The target is a DNA-binding NtrC family response regulator from Aurantimonas.

Target sequence: MSSMLVEASVDFSGRSILIIEDEALIAMEMQEAIEAAGGTVIGPAPSVREAMALIDAGHAIDAAILDIRLSDGISIEVAQRLKSSGVPLIFVTGYDGWHMPGDLEDVPVHRKPNDPENVVRVLFDTWRRVRE

Starting nanobody, numbered sequentially along its chain: QVQLVESGGGLVQAGASLRLSCAASGSTDTLDYGVMGWYRQAPGKQRELVAAIDLFFGEINYADSVKGRFTISRDRAKNMVYLQMNSLKPEDTAVYYCNFLDNYHADPEESWGQGTQVTVSS

The predicted pose of the binder on its target:
Amino acid sequence: MSSMLVEASVDFSGRSILIIEDEALIAMEMQEAIEAAGGTVIGPAPSVREAMALIDAGHAIDAAILDIRLSDGISIEVAQRLKSSGVPLIFVTGYDGWHMPGDLEDVPVHRKPNDPENVVRVLFDTWRRVRE
Amino acid sequence: QVQLVESGGGLVQAGASLRLSCAASGSTDTLDYGVMGWYRQAPGKQRELVAAIDLFFGEINYADSVKGRFTISRDRAKNMVYLQMNSLKPEDTAVYYCNFLDNYHADPEESWGQGTQVTVSS
């Protein structure tokens, strides 16, 4: 049961979360954290190509966690696609891309290494703000 | 497509310096999300990487054969990339090509310049 109170427990029950991450151990940790919060994971997608394929497949994506650097490029186009579709997202990366396009300037960026539970909490808070 | 034009090649003596320039024009909206670099091809050899700069992450890579002698740099405002080549050797004789790899799109595209000849006489 989700609460509207400050410091509400993370609850993604009934929600589908896209994870885009090319490091398998990190992807698995994020997936476990989302599932512990009751969410369903789409992916994880290790590449720009696979991420786009999942989006094109018509999955209902409620929120997304993206690494910026992927096996076949950078995730900026994917992020813009998701944001233009109204999907809340955050970046988790070993690099802060200070040349972000203007339409992504308000997307939270968290540095690796990062606690998966903290990442999922930030995503939950971001998702709640968008739904207001 | 990004259009690339190299300049600065020529004939020089061993030990001399040259500076190559690569001007990017055309569809440059995604330039900051890609990799610009210099490749070279000597007669009868495969084209090889000389130096590259990732314009998004700022990472620079050099071939071992040029480390300490060559320096890649950029002028973001002019969409220019340079290759400063010091202590030139006859082995550096080649056609030098500017390259751009677009990392923004899911299927990256490469753009190549026409090449500029560098000849280093002993």
């Amino acid at each position: 049961m989700s609460s509207m109170l400050v410091e509400a427990s993370v609850d993604f029950s009934g929600r589908s979360i896209l994870i885009i991450e090319d490091e398998a151990l990190i992807a698995m940790e994020m997936q476990e954290a989302i599932e512990a919060a009751g969410g369903t994971v789409i992916g994880p997608a290790p590449s720009v190509r696979e991420a786009m394929a999942l989006i094109d497949a018509g999955h209902a994506i409620d929120a997304a966690i993206l690494d910026i650097r992927l096996s076949d490029g950078i995730s900026i186009e994917v992020a813009q696609r998701l944001k233009s579709s109204g999907v809340p997202l955050i970046f988790v990366t070993g690099y802060d891309g200070w040349h972000m396009p203007g339409d992504l300037e308000d997307v939270p960026v968290h540095r690796k290494p990062n606690d998966p539970e903290n990442v999922v909490r930030v995503l939950f808070d971001t998702w709640r703000r968008v739904r207001e | 497509q990004v259009q690339l034009v190299e300049s600065g090649g020529g004939l020089v003596q061993a030990g001399a310096s040259l500076r190559l320039s690569c001007a990017a024009s055309g569809s440059t909206d995604t330039l900051d999300y890609g990799v610009m670099g210099w490749y070279r091809q000597a007669p009868g050899k495969q084209r090889e990487l000389v130096a590259a700069i990732d314009l998004f992450f700022g990472e620079i890579n050099y071939a071992d054969s040029v480390k300490g002698r060559f320096t890649i740099s950029r002028d973001r405002a002019k969409n220019m990339v340079y290759l400063q080549m010091n202590s030139l050797k006859p082995e550096d004789t080649a056609v030098y090509y500017c390259n751009f790899l677009d990392n923004y799109h899911a299927d990256p595209e490469e753009s190549w310049g026409q090449g500029t000849q560098v000849t280093v006489s002993s």

All structures and outcomes here are computed predictions, not measurements, and real binding may differ.

What do the binder replacements T30I+N103L do to the starting design?

Result: They are expected to enhance affinity, and this mutant becomes the best design so far. In CDR3, L103 lies against target G73 and forms a backbone-to-backbone hydrogen bond with target I74, just as N103 does. Position 30 in CDR1 makes no lasting contact with either side chain, so the contacts do not explain the gain.

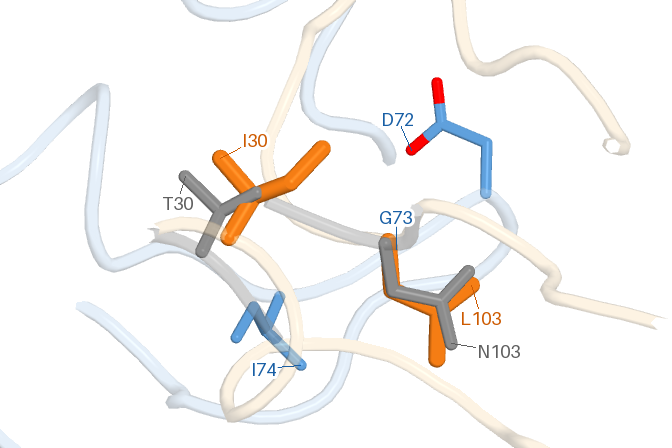
N103L and T30I with target D72, G73 and I74; old side chains are gray, new ones orange and target residues blue. Only one of the repeated predictions is pictured each time, with dashes for its possible hydrogen bonds; the discussion ignores those that don't recur across predictions.

How does adding D32E+G58D affect the binder?

Result: Predicted affinity is about the same, and the pair is not kept. Neither position 32 in CDR1 nor position 58 in CDR2 engages the target steadily, before or after.

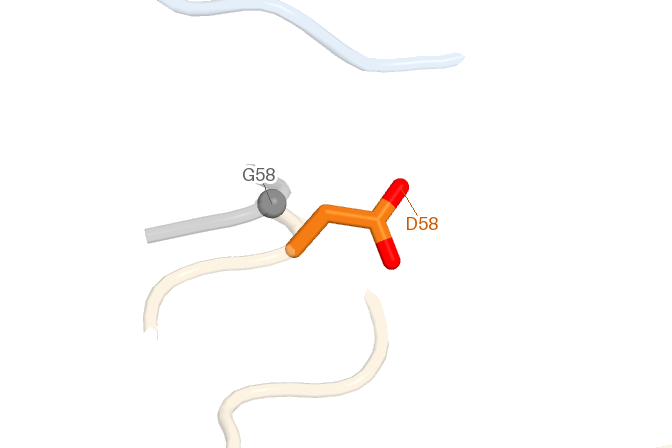
G58D, with no target residue near enough to draw.

What happens with D29E+D32S+L103E+A106V?

Result: This mutant is expected to reduce affinity sharply and is dropped, with no reliable placement on the target. Beforehand, binder D29 and D32 have no steady contacts, L103 rests on target G73, and A106 meets target M52 while its backbone hydrogen-bonds to target E77. A charge at 103, beside the paired backbones, may be costly to shield from water, but the four effects cannot be separated.

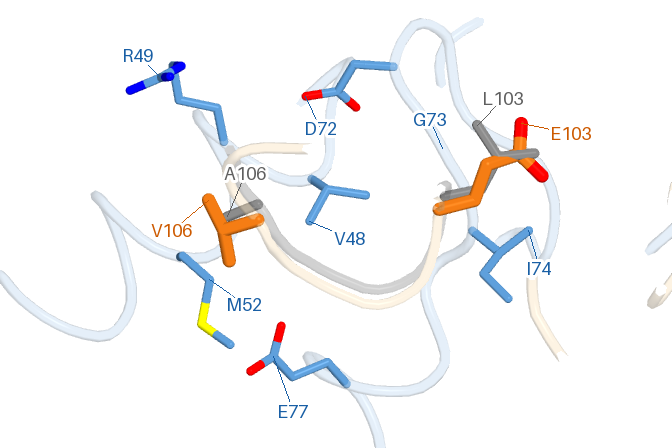
A106V and L103E with target V48, R49, M52, G73, I74 and E77.

How does L55S+G58D+P108G compare with the best design so far?

Result: It is expected to enhance affinity, and all three replacements are carried forward. Two previously idle CDR2 positions reach target H99: S55 grazes it and D58 hydrogen-bonds to it. In CDR3, G108 gives up proline's faint contact with target D72. Since D58 makes no such bond in the earlier mutant that retains L55, the smaller serine may help the loop approach.

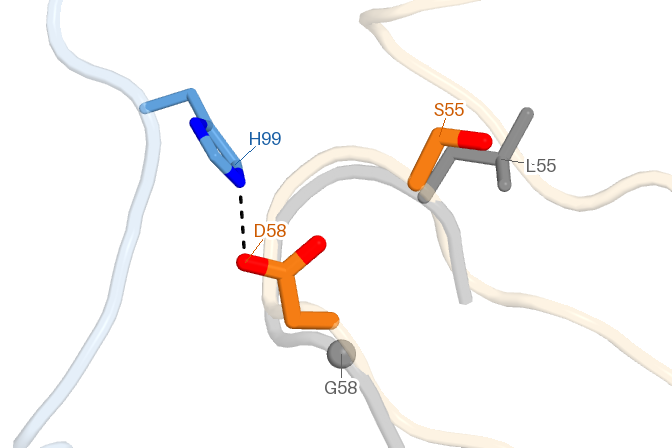
G58D and L55S with target H99.

What is the effect of D54N+F57Y+Y104L?

Result: A large drop in affinity is expected, so the mutant is set aside; its binding arrangement is uncertain. In the best design so far, D54 forms a salt bridge with target R69, and F57 nestles among target I68, R69, I74 and Y95. Binder Y104 lies on target I76 and E77 and hydrogen-bonds to Q80. An added hydroxyl may suit the site at 57 poorly, while leucine at 104 offers neither ring nor hydroxyl.

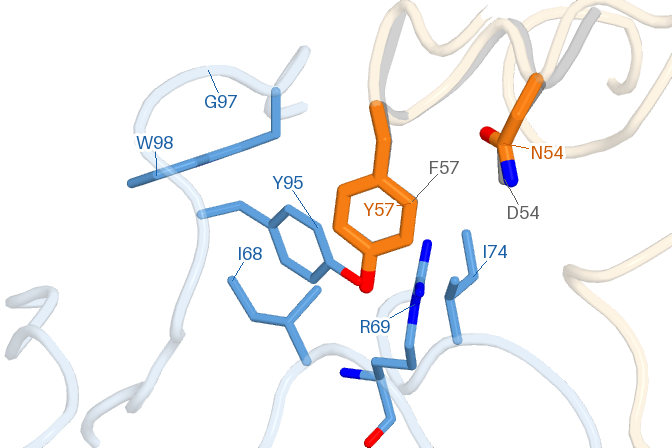
F57Y and D54N with target I68, R69, I74, Y95, G97 and W98.

How does the binder fare with F56L+D58Y+E59F+Y104H?

Result: These replacements are expected to reduce affinity greatly and are discarded. No dependable complex emerges. The original F56 in CDR2 contacts target I68, I74, I76, W98 and H99, a largely hydrophobic patch that leucine may fill less well. The mutant also replaces the binder's polar partners for target H99 (D58), R69 (E59) and Q80 (Y104), so no single cause stands out.

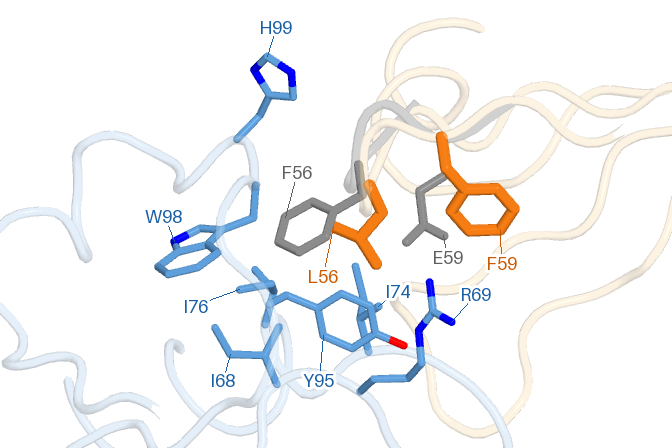
F56L and E59F overlaid on the earlier design's pose, with target I68, R69, I74, I76, Y95, W98 and H99.

What follows from V35I+D54N+D58G+L103T?

Result: Expected affinity is essentially unchanged, and the best design so far stands. Binder N54 loses the salt bridge to target R69, G58 loses the hydrogen bond to target H99, and position 35 stays out of contact. Binder T103 gives up leucine's packing against target I74 but keeps the backbone bond to it and the contact with G73. The two lost polar links thus seem dispensable, which points to F57Y or Y104L in the earlier D54N mutant.

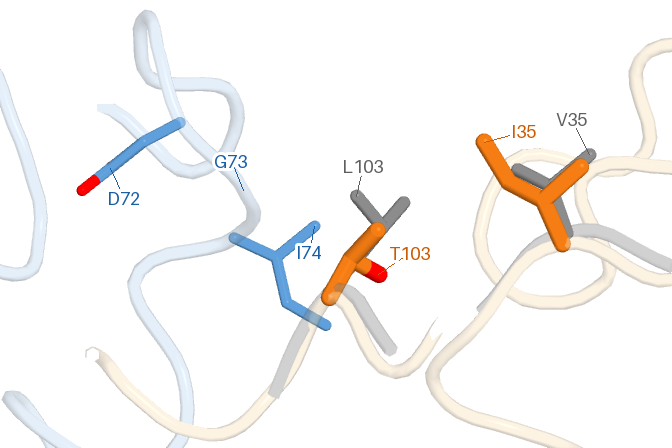
L103T and V35I with target D72, G73 and I74.

What does F56H+F57Q+D58E do in CDR2?

Result: Affinity is predicted to fall steeply, and the mutant, which cannot be placed with confidence, is not kept. Both binder phenylalanines normally cover target I68 and I74, and polar histidine and glutamine are probably poor partners for those hydrocarbon side chains. Lengthening D58 seems a less likely cause, since its bond to target H99 appears expendable.

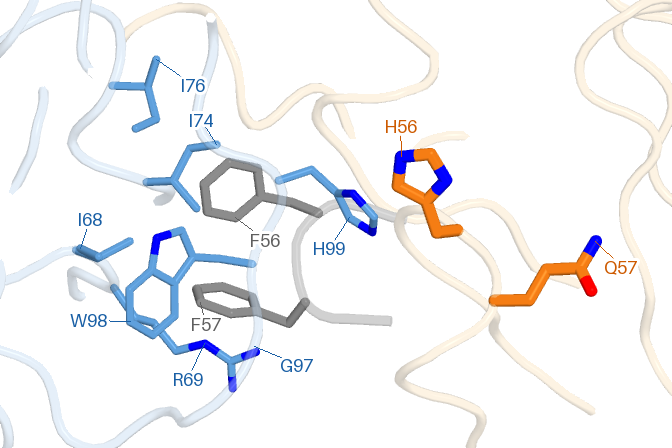
F56H and F57Q overlaid on the earlier design's pose, with target I68, R69, I74, I76, W98 and H99.

Where does S55D+F56L leave the design?

Result: The pair is expected to reduce affinity severely and is rejected, with its contacts unresolved. Leucine keeps position 56 hydrophobic but lacks the broad, flat ring that meets the target's isoleucines and W98, suggesting that shape matters too. The new charge at binder position 55, where serine only brushes target H99, could also contribute.

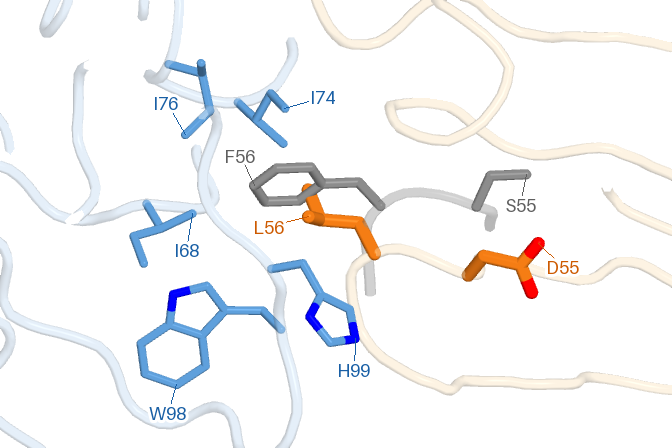
F56L and S55D with target I68, I74, I76, W98 and H99.

What is predicted for S55G+F56Y+Y104T?

Result: Much weaker binding is expected, and none of the three is retained. No trustworthy pose is found. Tyrosine preserves the ring at 56 but may push a hydroxyl into the hydrophobic patch. Threonine at 104 is probably too short to cover target I76 and reach Q80, and glycine at 55 may loosen CDR2.

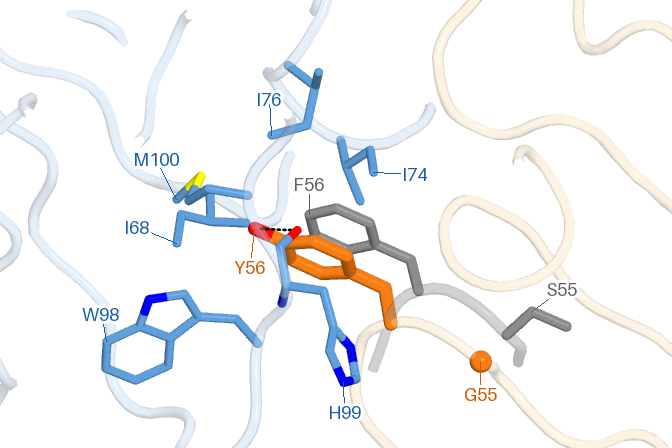
F56Y and S55G with target I68, I74, I76, W98, H99 and M100.

How does the design respond to F57Y+H105K?

Result: This mutant is expected to reduce affinity markedly and is left behind, its position on the target unclear. F57Y again accompanies a large loss, so the site beside target I68 and Y95 may not accommodate a hydroxyl. Binder H105 only skims target V48 and E77, although harm from lysine there cannot be excluded.

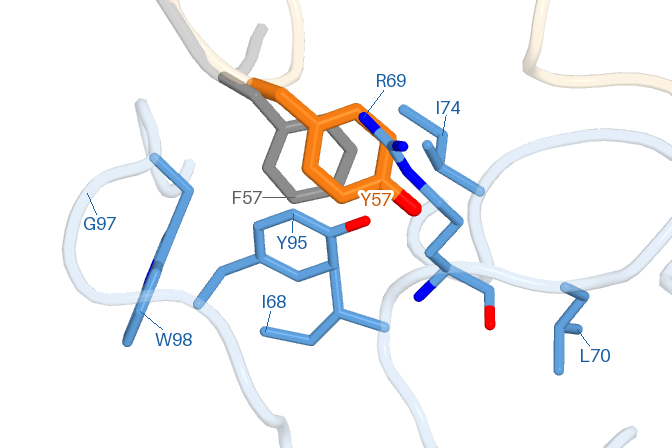
F57Y overlaid on the earlier design's pose, with target I68, R69, L70, I74, Y95, G97 and W98.

What comes of F56S+Y104K+H105K+D107E?

Result: Predicted affinity drops a long way, and the mutant is not adopted. Without a reliable complex, the old contacts are the only guide. Serine at 56 would leave much of the target's hydrophobic patch uncovered, and flexible lysine at 104 cannot mimic a ring lying on target I76 and E77. Binder H105 and D107 make only glancing contacts, the latter with target R49, so they probably matter less.

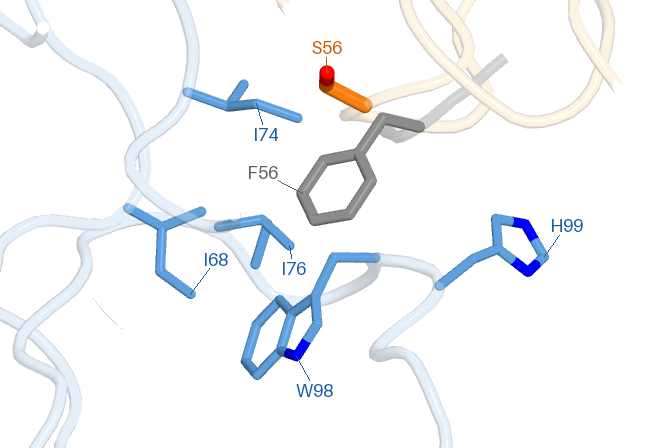
F56S overlaid on the earlier design's pose, with target I68, I74, I76, W98 and H99.

How does F56L+F57M+L103I+D107S perform?

Result: It is expected to reduce affinity heavily, yields no well-defined complex and is dropped. Binder positions 56, 57 and 103 all remain hydrophobic, so greasy side chains around target I74 may not suffice without the two rings. Isoleucine's branching near the backbone at 103 and the loss of charge near target R49 are other possible factors.

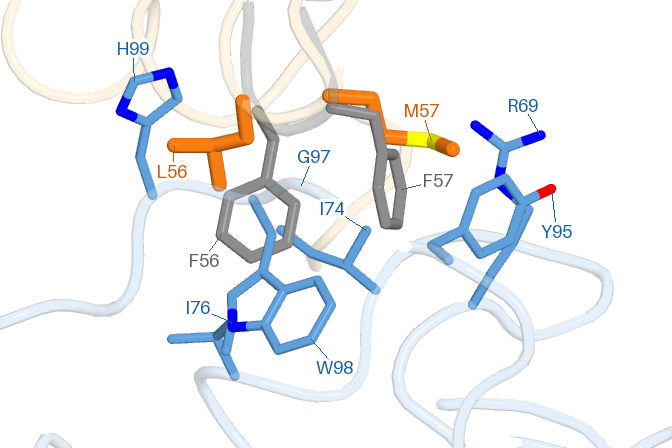
F57M and F56L overlaid on the earlier design's pose, with target R69, I74, I76, Y95, W98 and H99.

What is the outcome of Y33Q+S55T+L103M+Y104G?

Result: A major loss of affinity is expected, with no convincing placement, and the best design so far stays. The mutant removes the binder's Y33 ring from target I74 and the entire Y104 side chain from target I76, E77 and Q80. These losses plausibly outweigh the milder replacements at 55 and 103, though none is tested alone.

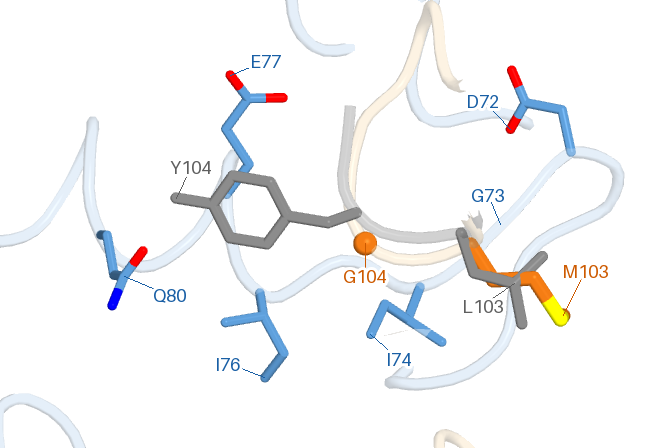
L103M and Y104G overlaid on the earlier design's pose, with target G73, I74, I76, E77 and Q80.

What happens with D32E+V35T+D54L+A106V?

Result: The combination is expected to enhance affinity and is kept. Binder E32 now rests against target H99, while T35 remains out of contact. Binder L54 trades the salt bridge with target R69 for packing against it. The bulkier V106 adds target R49 to its contacts with V48 and M52 but loses the backbone bond to E77.

Elsewhere, binder Y33 gains target I76, F56 gains target M100, and E59 exchanges its salt bridge with target R69 for a hydrogen bond to Y95. Binder F57 and L103 stop packing against target I74. Better nonpolar fit may underlie the gain, but no replacement earns sole credit: D32E also appears in a neutral mutant and A106V in a much poorer one.

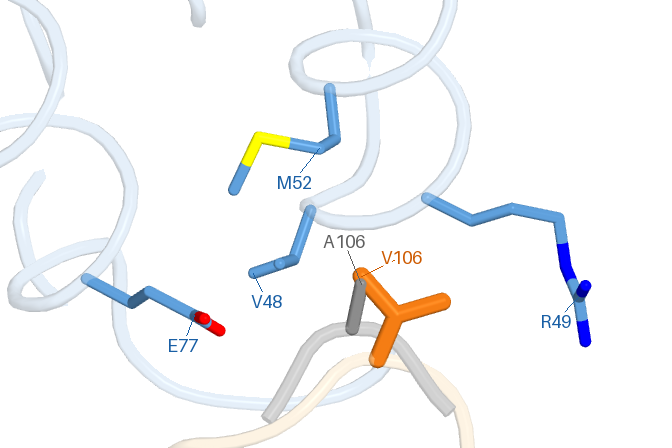
A106V with target V48, R49, M52 and E77.

The best design overall carries T30I+D32E+V35T+D54L+L55S+G58D+N103L+A106V+P108G. It is expected to bind far more strongly than the start, with moderate confidence in its modelled interface.

Final sequence: QVQLVESGGGLVQAGASLRLSCAASGSTDILEYGTMGWYRQAPGKQRELVAAILSFFDEINYADSVKGRFTISRDRAKNMVYLQMNSLKPEDTAVYYCNFLDLYHVDGEESWGQGTQVTVSS

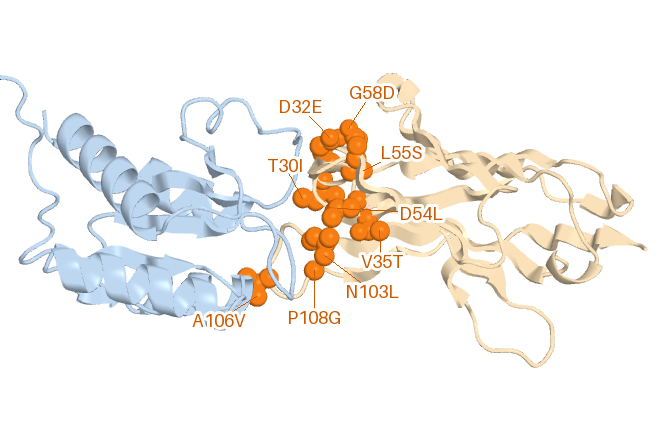
The whole final complex, with the target pale blue, the binder pale orange and side chains that differ from the start as orange spheres.

The predictions favor a binder that covers this target's hydrophobic surface with aromatic rings. In CDR2, F56 spans target I68, I74, I76 and W98 to M100, with a backbone hydrogen bond to H99, while F57 meets target I68, R69, Y95 and W98. In CDR3, Y104 supplies a ring for target I76 and E77 and a hydrogen bond for Q80. Binder Y33 adds cover over target I74, I76 and P101.

Around that core, the predictions favor an uncharged residue at 103 that preserves the backbone bond to target I74, leucine at 54 against target R69, and valine at 106 against the helix bearing target V48 and M52. Acidic binder residues complete the interface, with E32 and D58 at target H99, E59 at target Y95 and D107 at target R49, although salt bridges to target R69 appear optional.

The changes to avoid are replacements of binder F56, F57 or Y104, even conservative ones, and more tentatively the loss of Y33 or a negative charge at 103. Every mutant with such a change is predicted to bind far more weakly, though each also carries other replacements.